# Minibinder edits against a bacterial plasmid mobilization protein

Target, plasmid mobilization protein: MSERKQMNFRLSQEDFEFLKERAEEQGIATSTLVRNHVLNSLKKNKIKQPKFSREDTKKILKIVAPMGNNLNQIAKWCNTHKDELSDQQIDRLTYNLEQTRKEIRNLWELLN

Starting binder: EDDEYYYMDKQLEKLDKMYDKVRKKRKKGSSIKDYLKALFKLIKNLIKAVKTLMKILKKLIKKKKKSKKKKKKKKKKKR

In silico complex, binder last:
Amino acid sequence: MSERKQMNFRLSQEDFEFLKERAEEQGIATSTLVRNHVLNSLKKNKIKQPKFSREDTKKILKIVAPMGNNLNQIAKWCNTHKDELSDQQIDRLTYNLEQTRKEIRNLWELLN
Amino acid sequence: EDDEYYYMDKQLEKLDKMYDKVRKKRKKGSSIKDYLKALFKLIKNLIKAVKTLMKILKKLIKKKKKSKKKKKKKKKKKR
């Protein structure tokens, strides 16, 4: 009895590699990672009704809306000054982009 | 409706990998030109992710307004 209960589903190559890497980072089997995430998500959904009120969702939208404009300004600025960027400016840009990435992911996880 | 959620998940995965590439290029001392190319790609994909997230949020606001009047959507005739 090497196999207990097995679920099969299709994943893109990218999705499969992503899950495998995340499991390796935590030192657990890929199946354990997926099971834990699925069960946690389902327990949240069973307990909670709609995740956010309409007003809270509007607050989140107000946080997200300026991100696009800020990113466009950063891209325009980088393109204009790309021959004159210092290491310090590049590090600040990278930090800002990482913070933006983290915020988007955090907001996405809250919506799920 | 789930297509946007799936697309958002894939965008976030792509962003994670792109940021890792940016970090690796910075650690290895890649040329500024190569580093900026990676940063531009990251910025473009961040903008796409923001647009997708905004679309999802606007749909959620619209759904909450409608769910109060239409508790049971009988048939979703979407393409």

All structures and binding outcomes here are predicted, not measured.

## Tyr5 to Phe, Lys10 to Met, Glu13 to Met, Leu46 to Tyr

In the starting binder, the first parent, Tyr5 touches target Trp108, and Leu46 sits against target Leu71, Leu97 and Arg101. The design badly underperforms in silico. No reliable pose emerges, possibly because tyrosine overcrowds position 46.

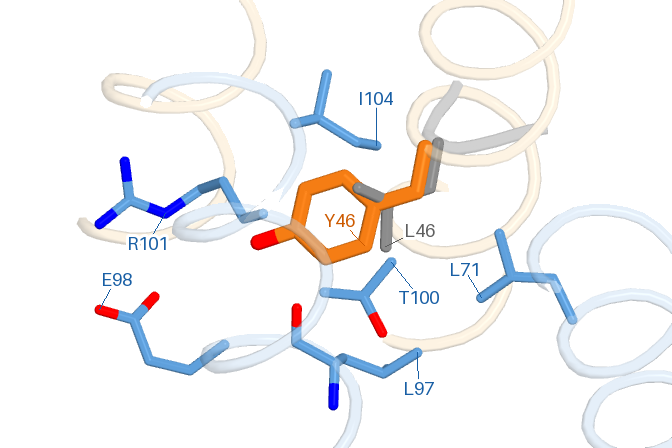
Leu46 to Tyr overlaid on the parent's pose (old side chain gray, new orange), with target Leu71, Leu97 and Arg101 in blue. The close-ups each come from a single predicted structure, whose polar contacts are dashed; only those that persist from model to model count as bonds in the text.

## Tyr35 to Met, Ile43 to Gln, Leu46 to Val

On the binder's second helix, Tyr35 hydrogen-bonds to target Thr94, and Ile43 meets target Leu71, Ala75 and Leu97. These edits are expected to reduce affinity sharply. The pose shifts, Met35 lacks the hydrogen bond, and Gln43 keeps only target Leu97, perhaps because an amide suits this greasy patch poorly.

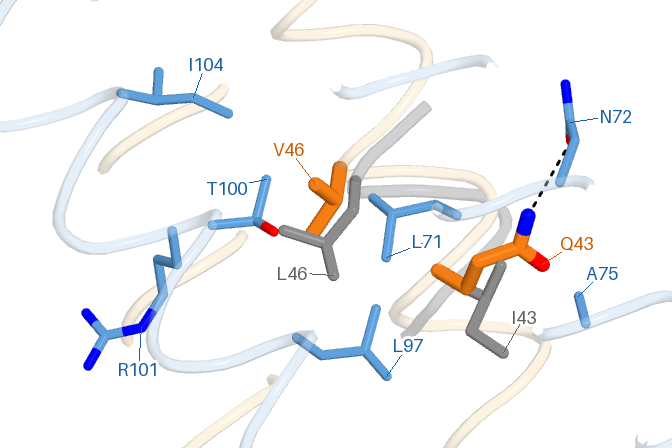
Ile43 to Gln and Leu46 to Val beside target Leu71 and Leu97.

## Leu12 to Ile, Asp16 to Ala, Tyr19 to Phe, Leu39 to Asn

On the first helix, Leu12 rests on target Arg105 and Trp108, while Asp16 forms salt bridges with target Arg101 and Arg105. This design underperforms greatly in silico. It cannot be placed reliably; lost charge pairing may contribute.

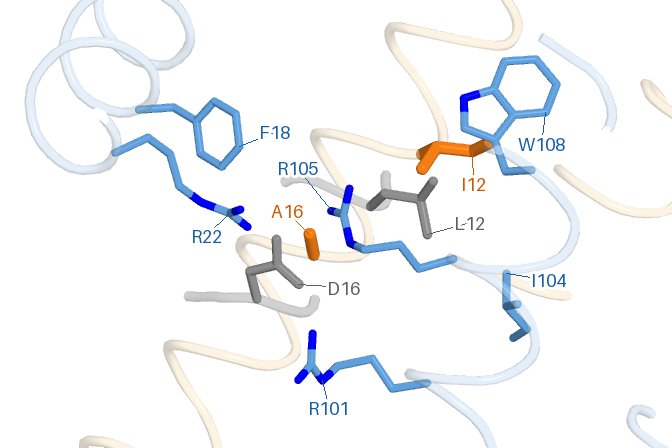
Leu12 to Ile and Asp16 to Ala, overlaid near target Arg101 and Arg105.

## Phe40 to Lys, Leu46 to Ala, Lys64 to Ile

Phe40 covers target Ala75, Cys78 and Asn79, and Lys64 hydrogen-bonds to the target's Phe52 backbone. Predicted affinity is about unchanged, so the parent stays. Lys40 bonds to target Asn79, Ala46 retains target Leu71, and Ile64 meets target Pro50 and Arg54. New contacts may offset lost packing.

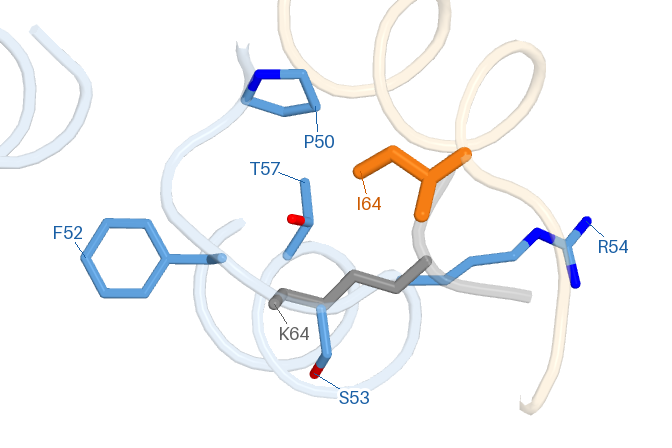
Lys64 to Ile, overlaid near target Pro50 and Arg54.

## Met8 to Phe, Tyr19 to Met, Leu53 to Phe, Lys71 to Ser

Met8 touches target Trp108, Tyr19 target Glu98, and Leu53 target Val64 and Leu107. The design outperforms in silico and becomes the parent. Phe53 adds target Ile104, Trp108 and Leu111, Met19 adds target Arg101, Phe8 keeps its partner, and Ser71 has none. Fuller hydrophobic packing at 53 plausibly helps, though no edit is isolated.

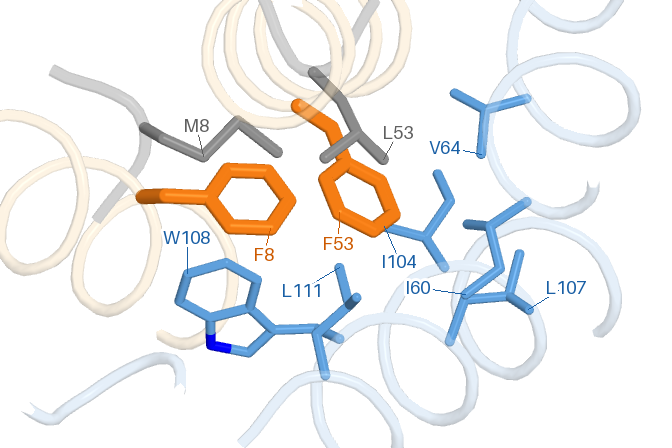
Leu53 to Phe and Met8 to Phe beside target Val64 and Trp108.

## Asp16 to Val, Leu57 to Met, Leu60 to Ile

Asp16 pairs with two target arginines, and Leu57 nestles among target Ile60, Leu61, Val64 and Leu111. A large reduction in affinity is expected. Without a dependable pose, lost charge and disturbed packing both remain possible causes.

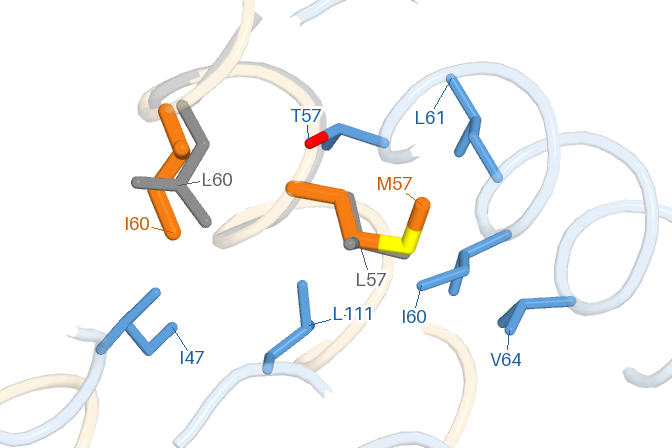
Leu57 to Met and Leu60 to Ile, overlaid near target Thr57 and Leu61.

## Glu13 to Arg, Leu39 to Ala, Ile43 to Gln, Leu46 to Val

Ile43 and Leu46 share target Leu71 and Leu97, while Glu13 and Leu39 only graze the target. In silico, the design underperforms by a wide margin. Gln43 bonds to target Asn72 but leaves Leu71, and Val46 leaves target Leu97, suggesting that one hydrogen bond cannot replace this packing.

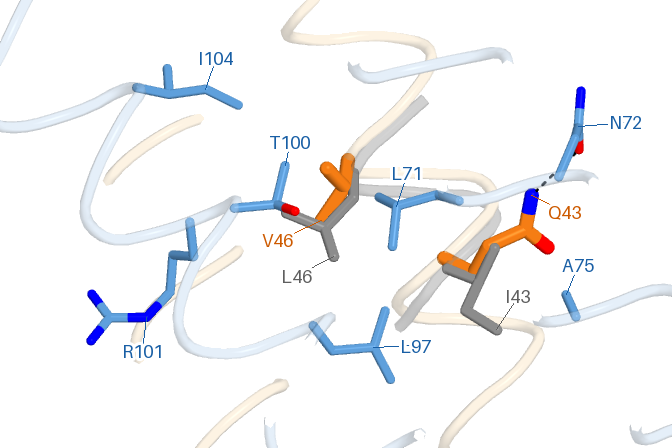
Ile43 to Gln and Leu46 to Val beside target Leu71 and Asn72.

## Leu12 to Tyr, Arg26 to Leu, Ile47 to Phe, Met54 to Gly

Arg26 pairs with target Asp87 and Asp91, and Met54 lies on target Leu61 and Ala65. The edits are expected to reduce affinity greatly. No trustworthy pose results; leucine's lack of charge or glycine's tendency to loosen helices could matter.

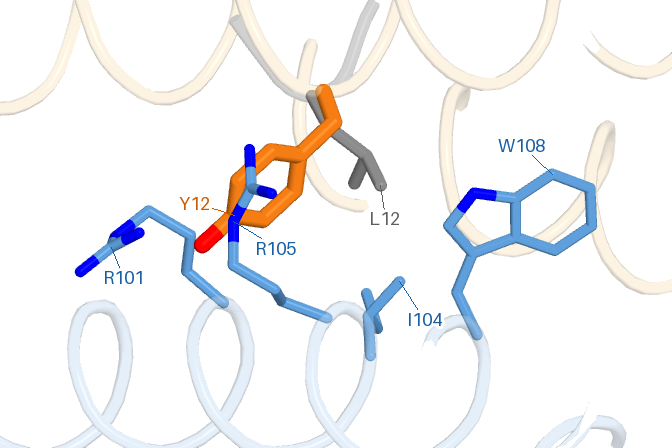
Leu12 to Tyr, overlaid near target Arg105 and Trp108.

## Leu12 to Tyr, Tyr35 to Met, Leu42 to Asn, Lys64 to Gln

Leu12 touches target Trp108, Tyr35 bonds to target Thr94, and Leu42 meets target Leu97. The design severely underperforms in silico. Those contacts fade, as does Asp16's bridge to target Arg105, probably outweighing new hydrogen bonds from Tyr12 to target Arg101 and Gln64 to target Thr57.

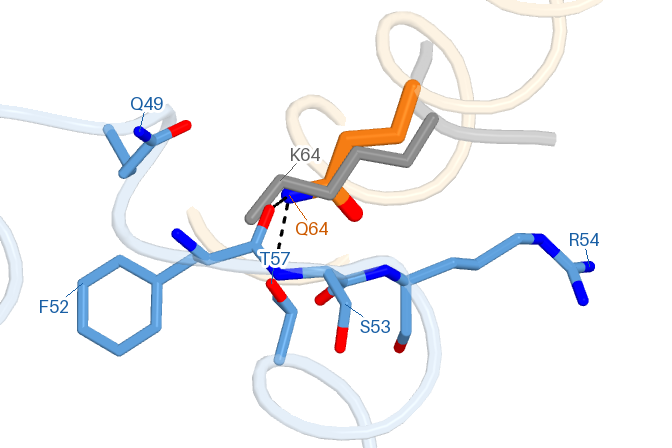
Lys64 to Gln beside target Phe52 and Thr57.

## Asp9 to Gln, Ile32 to Arg, Ile43 to Val, Phe53 to Tyr

Asp9 hydrogen-bonds to target Trp108, Ile43 reaches target Leu71, and Phe53 reaches target Ile104. Reduced affinity is expected. All three contacts disappear, and new bonds apparently fail to compensate: Arg32 to target Asp87, and Tyr53 to the target backbone at Leu107 and Trp108.

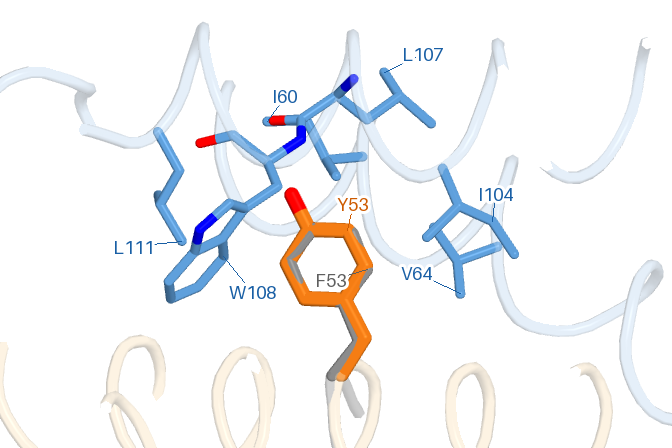
Phe53 to Tyr beside target Leu107 and Trp108.

## Met19 to Lys, Leu39 to Asn, Ile47 to Lys

Met19 lies along target Glu98 and Arg101, Leu39 skims target Thr94, and Ile47 touches target Leu71 and Asn72. The design roughly ties in silico and is not kept. Asn39 bonds to target Thr94 and Lys47 to target Asn72, perhaps balancing repulsion between Lys19 and target Arg101.

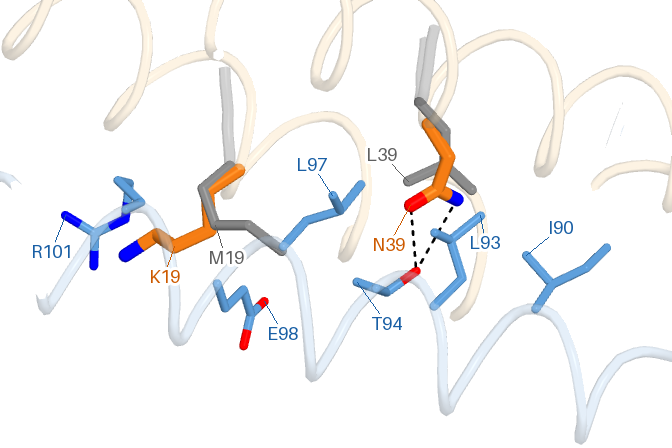
Leu39 to Asn and Met19 to Lys beside target Thr94 and Arg101.

## Leu12 to Val, Phe53 to Met, Leu60 to Phe, Lys65 to Ala

Leu12 and Phe53 both touch target Trp108, and Leu60 meets target Ile47 and Thr57. This combination underperforms in silico. Val12 loses target Trp108, Met53 loses target Leu111, and Phe60 and Ala65 make only glancing contact, so thinner packing is a likely cause.

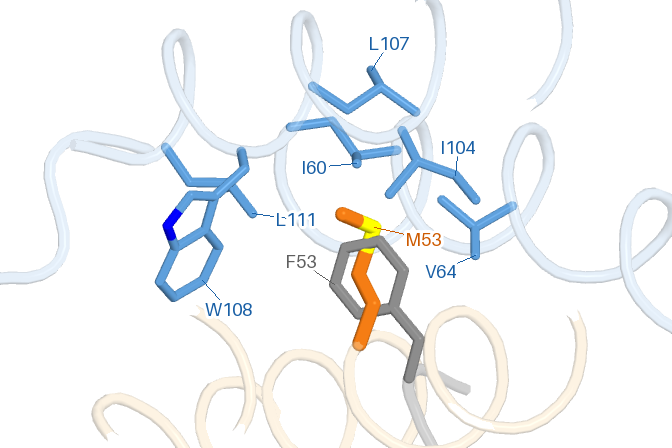
Phe53 to Met beside target Val64 and Leu111.

## Lys33 to Pro, Lys64 to Gln, Lys68 to Glu

Lys64 engages target Phe52 and Arg54; the other two lysines have no stable partner. The edits are expected to enhance affinity, and all pass into the new parent. Gln64 adds a hydrogen bond to target Thr57, Glu68 forms a salt bridge with target Arg54, and Pro33 stays unengaged. Better charge matching on this lysine-rich stretch may explain the gain.

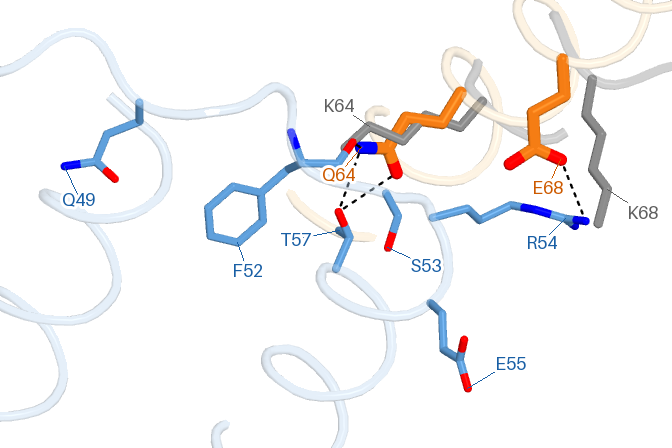
Lys64 to Gln and Lys68 to Glu beside target Arg54 and Thr57.

## Asp9 to Glu, Leu12 to Met, Asp16 to Ala, Ile47 to Gln

Asp9 and Leu12 contact target Trp108, and Asp16 bridges target Arg101 and Arg105. Expected affinity holds about level, and the parent remains. Ala16 gives up both bridges, but Glu9 picks up target Arg105 and Met12 reaches target Ile104, which may compensate.

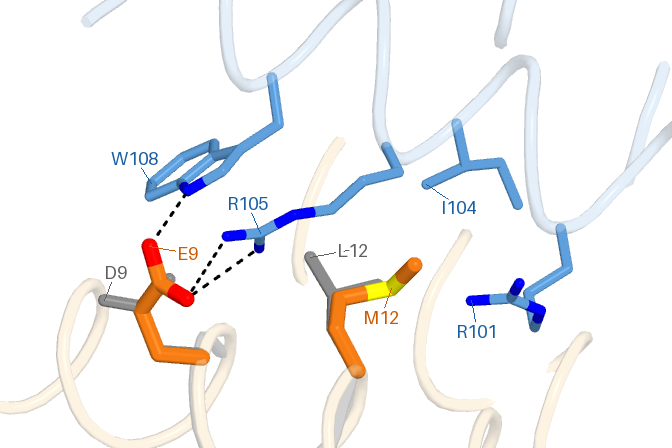
Leu12 to Met and Asp9 to Glu, overlaid near target Arg105 and Trp108.

## Asp9 to Glu, Leu15 to Ile, Arg23 to Phe, Leu46 to Gln

Arg23 pairs with target Glu98 but lies near positive target Arg101, which Leu15 and Leu46 touch. The design performs like the parent in silico and is set aside. Phe23 rests on target Thr94 and Glu98, and Gln46 bonds to the target's Leu97 backbone, apparently an even trade.

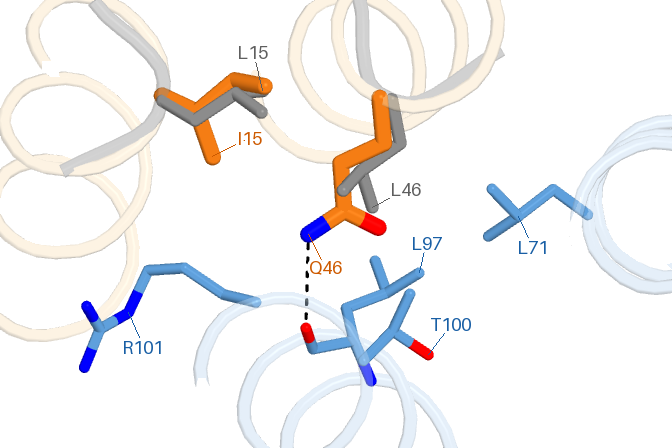
Leu46 to Gln and Leu15 to Ile, overlaid near target Leu97 and Arg101.

## Glu13 to Asp, Arg26 to Tyr, Phe53 to Lys, Glu68 to Asp

Arg26 and Glu68 make salt bridges, while Phe53 sits among target Val64, Ile104, Leu107 and Trp108. The design underperforms drastically in silico. Its pose is uncertain, but burying lysine among hydrophobic residues is probably costly.

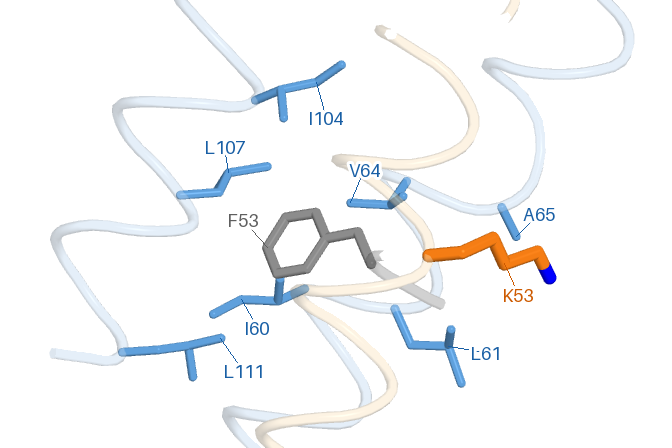
Phe53 to Lys, overlaid near target Val64 and Leu107.

## Asp16 to Val, Arg26 to His, Leu36 to Glu

Asp16 and Arg26 pair with opposite target charges, and Leu36 leans on target Lys82 and Leu85. These edits are expected to reduce affinity steeply. No convincing complex forms, perhaps because both charged anchors go at once.

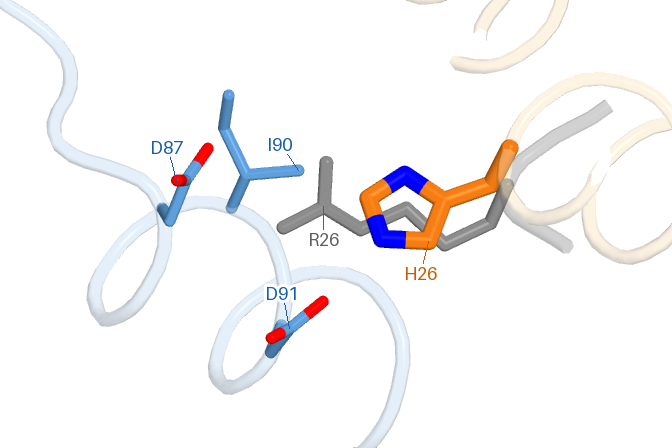
Arg26 to His, overlaid near target Asp87 and Asp91.

## Arg26 to His, Phe40 to Met, Lys58 to Phe, Leu60 to Ser

Arg26 bridges target Asp87 and Asp91, Phe40 covers target Ala75, Cys78 and Asn79, and Leu60 touches target Thr57 and Leu111. The design underperforms in silico. His26 manages only a hydrogen bond to target Asp91, Met40 keeps only target Ala75, and Ser60 hardly reaches the target. Phe58's contact with target Leu61 seems insufficient to compensate.

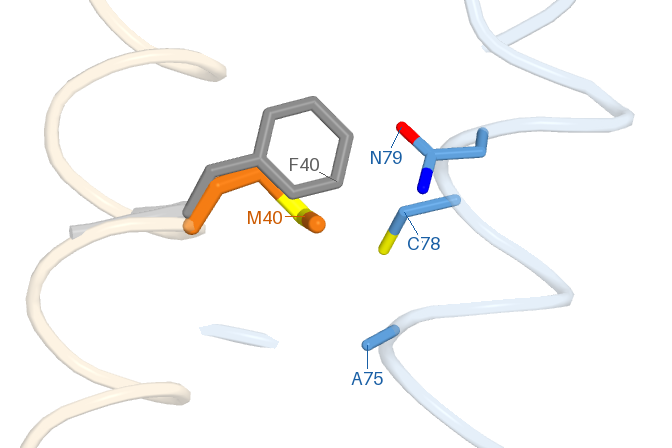
Phe40 to Met, overlaid near target Ala75, Cys78 and Asn79.

## What the predictions favor

The best design carries Met8 to Phe, Tyr19 to Met, Lys33 to Pro, Leu53 to Phe, Lys64 to Gln, Lys68 to Glu and Lys71 to Ser. It outperforms the start in silico, with a confidently modelled interface.

Final binder: EDDEYYYFDKQLEKLDKMMDKVRKKRKKGSSIPDYLKALFKLIKNLIKAVKTFMKILKKLIKKQKKSEKKSKKKKKKKR

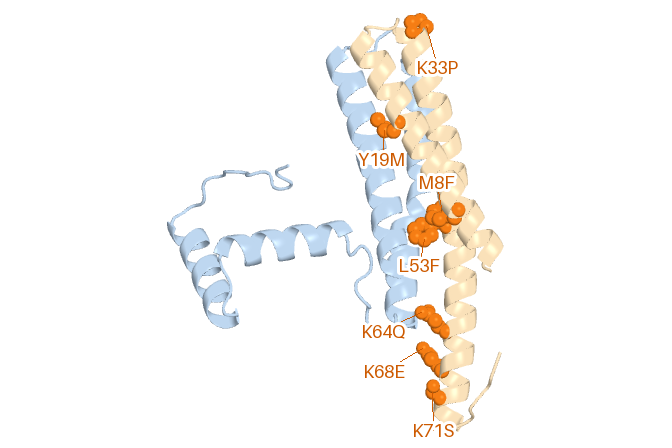
The final complex, with the target pale blue, the binder pale orange and changed side chains as orange spheres.

The predictions favor a hydrophobic face on the binder's second helix: Phe53 between target Val64 and Trp108, Leu57 nearby, and Ile43 against target Leu71 and Leu97. Around it they favor complementary polar groups: an acid at 16 or 9 for target Arg105, Arg26 for target Asp87 and Asp91, Tyr35 for target Thr94, and Gln64 with Glu68 for target Thr57 and Arg54. Binder positions 19, 39, 40, 46 and 47 accept polar side chains in some combinations.

They disfavor polar or charged groups at 53, a smaller or polar residue at 43, tyrosine at 12 or 46, and uncompensated loss of the salt bridges at 16 and 26. Because the edits always come in groups, each preference is an inference.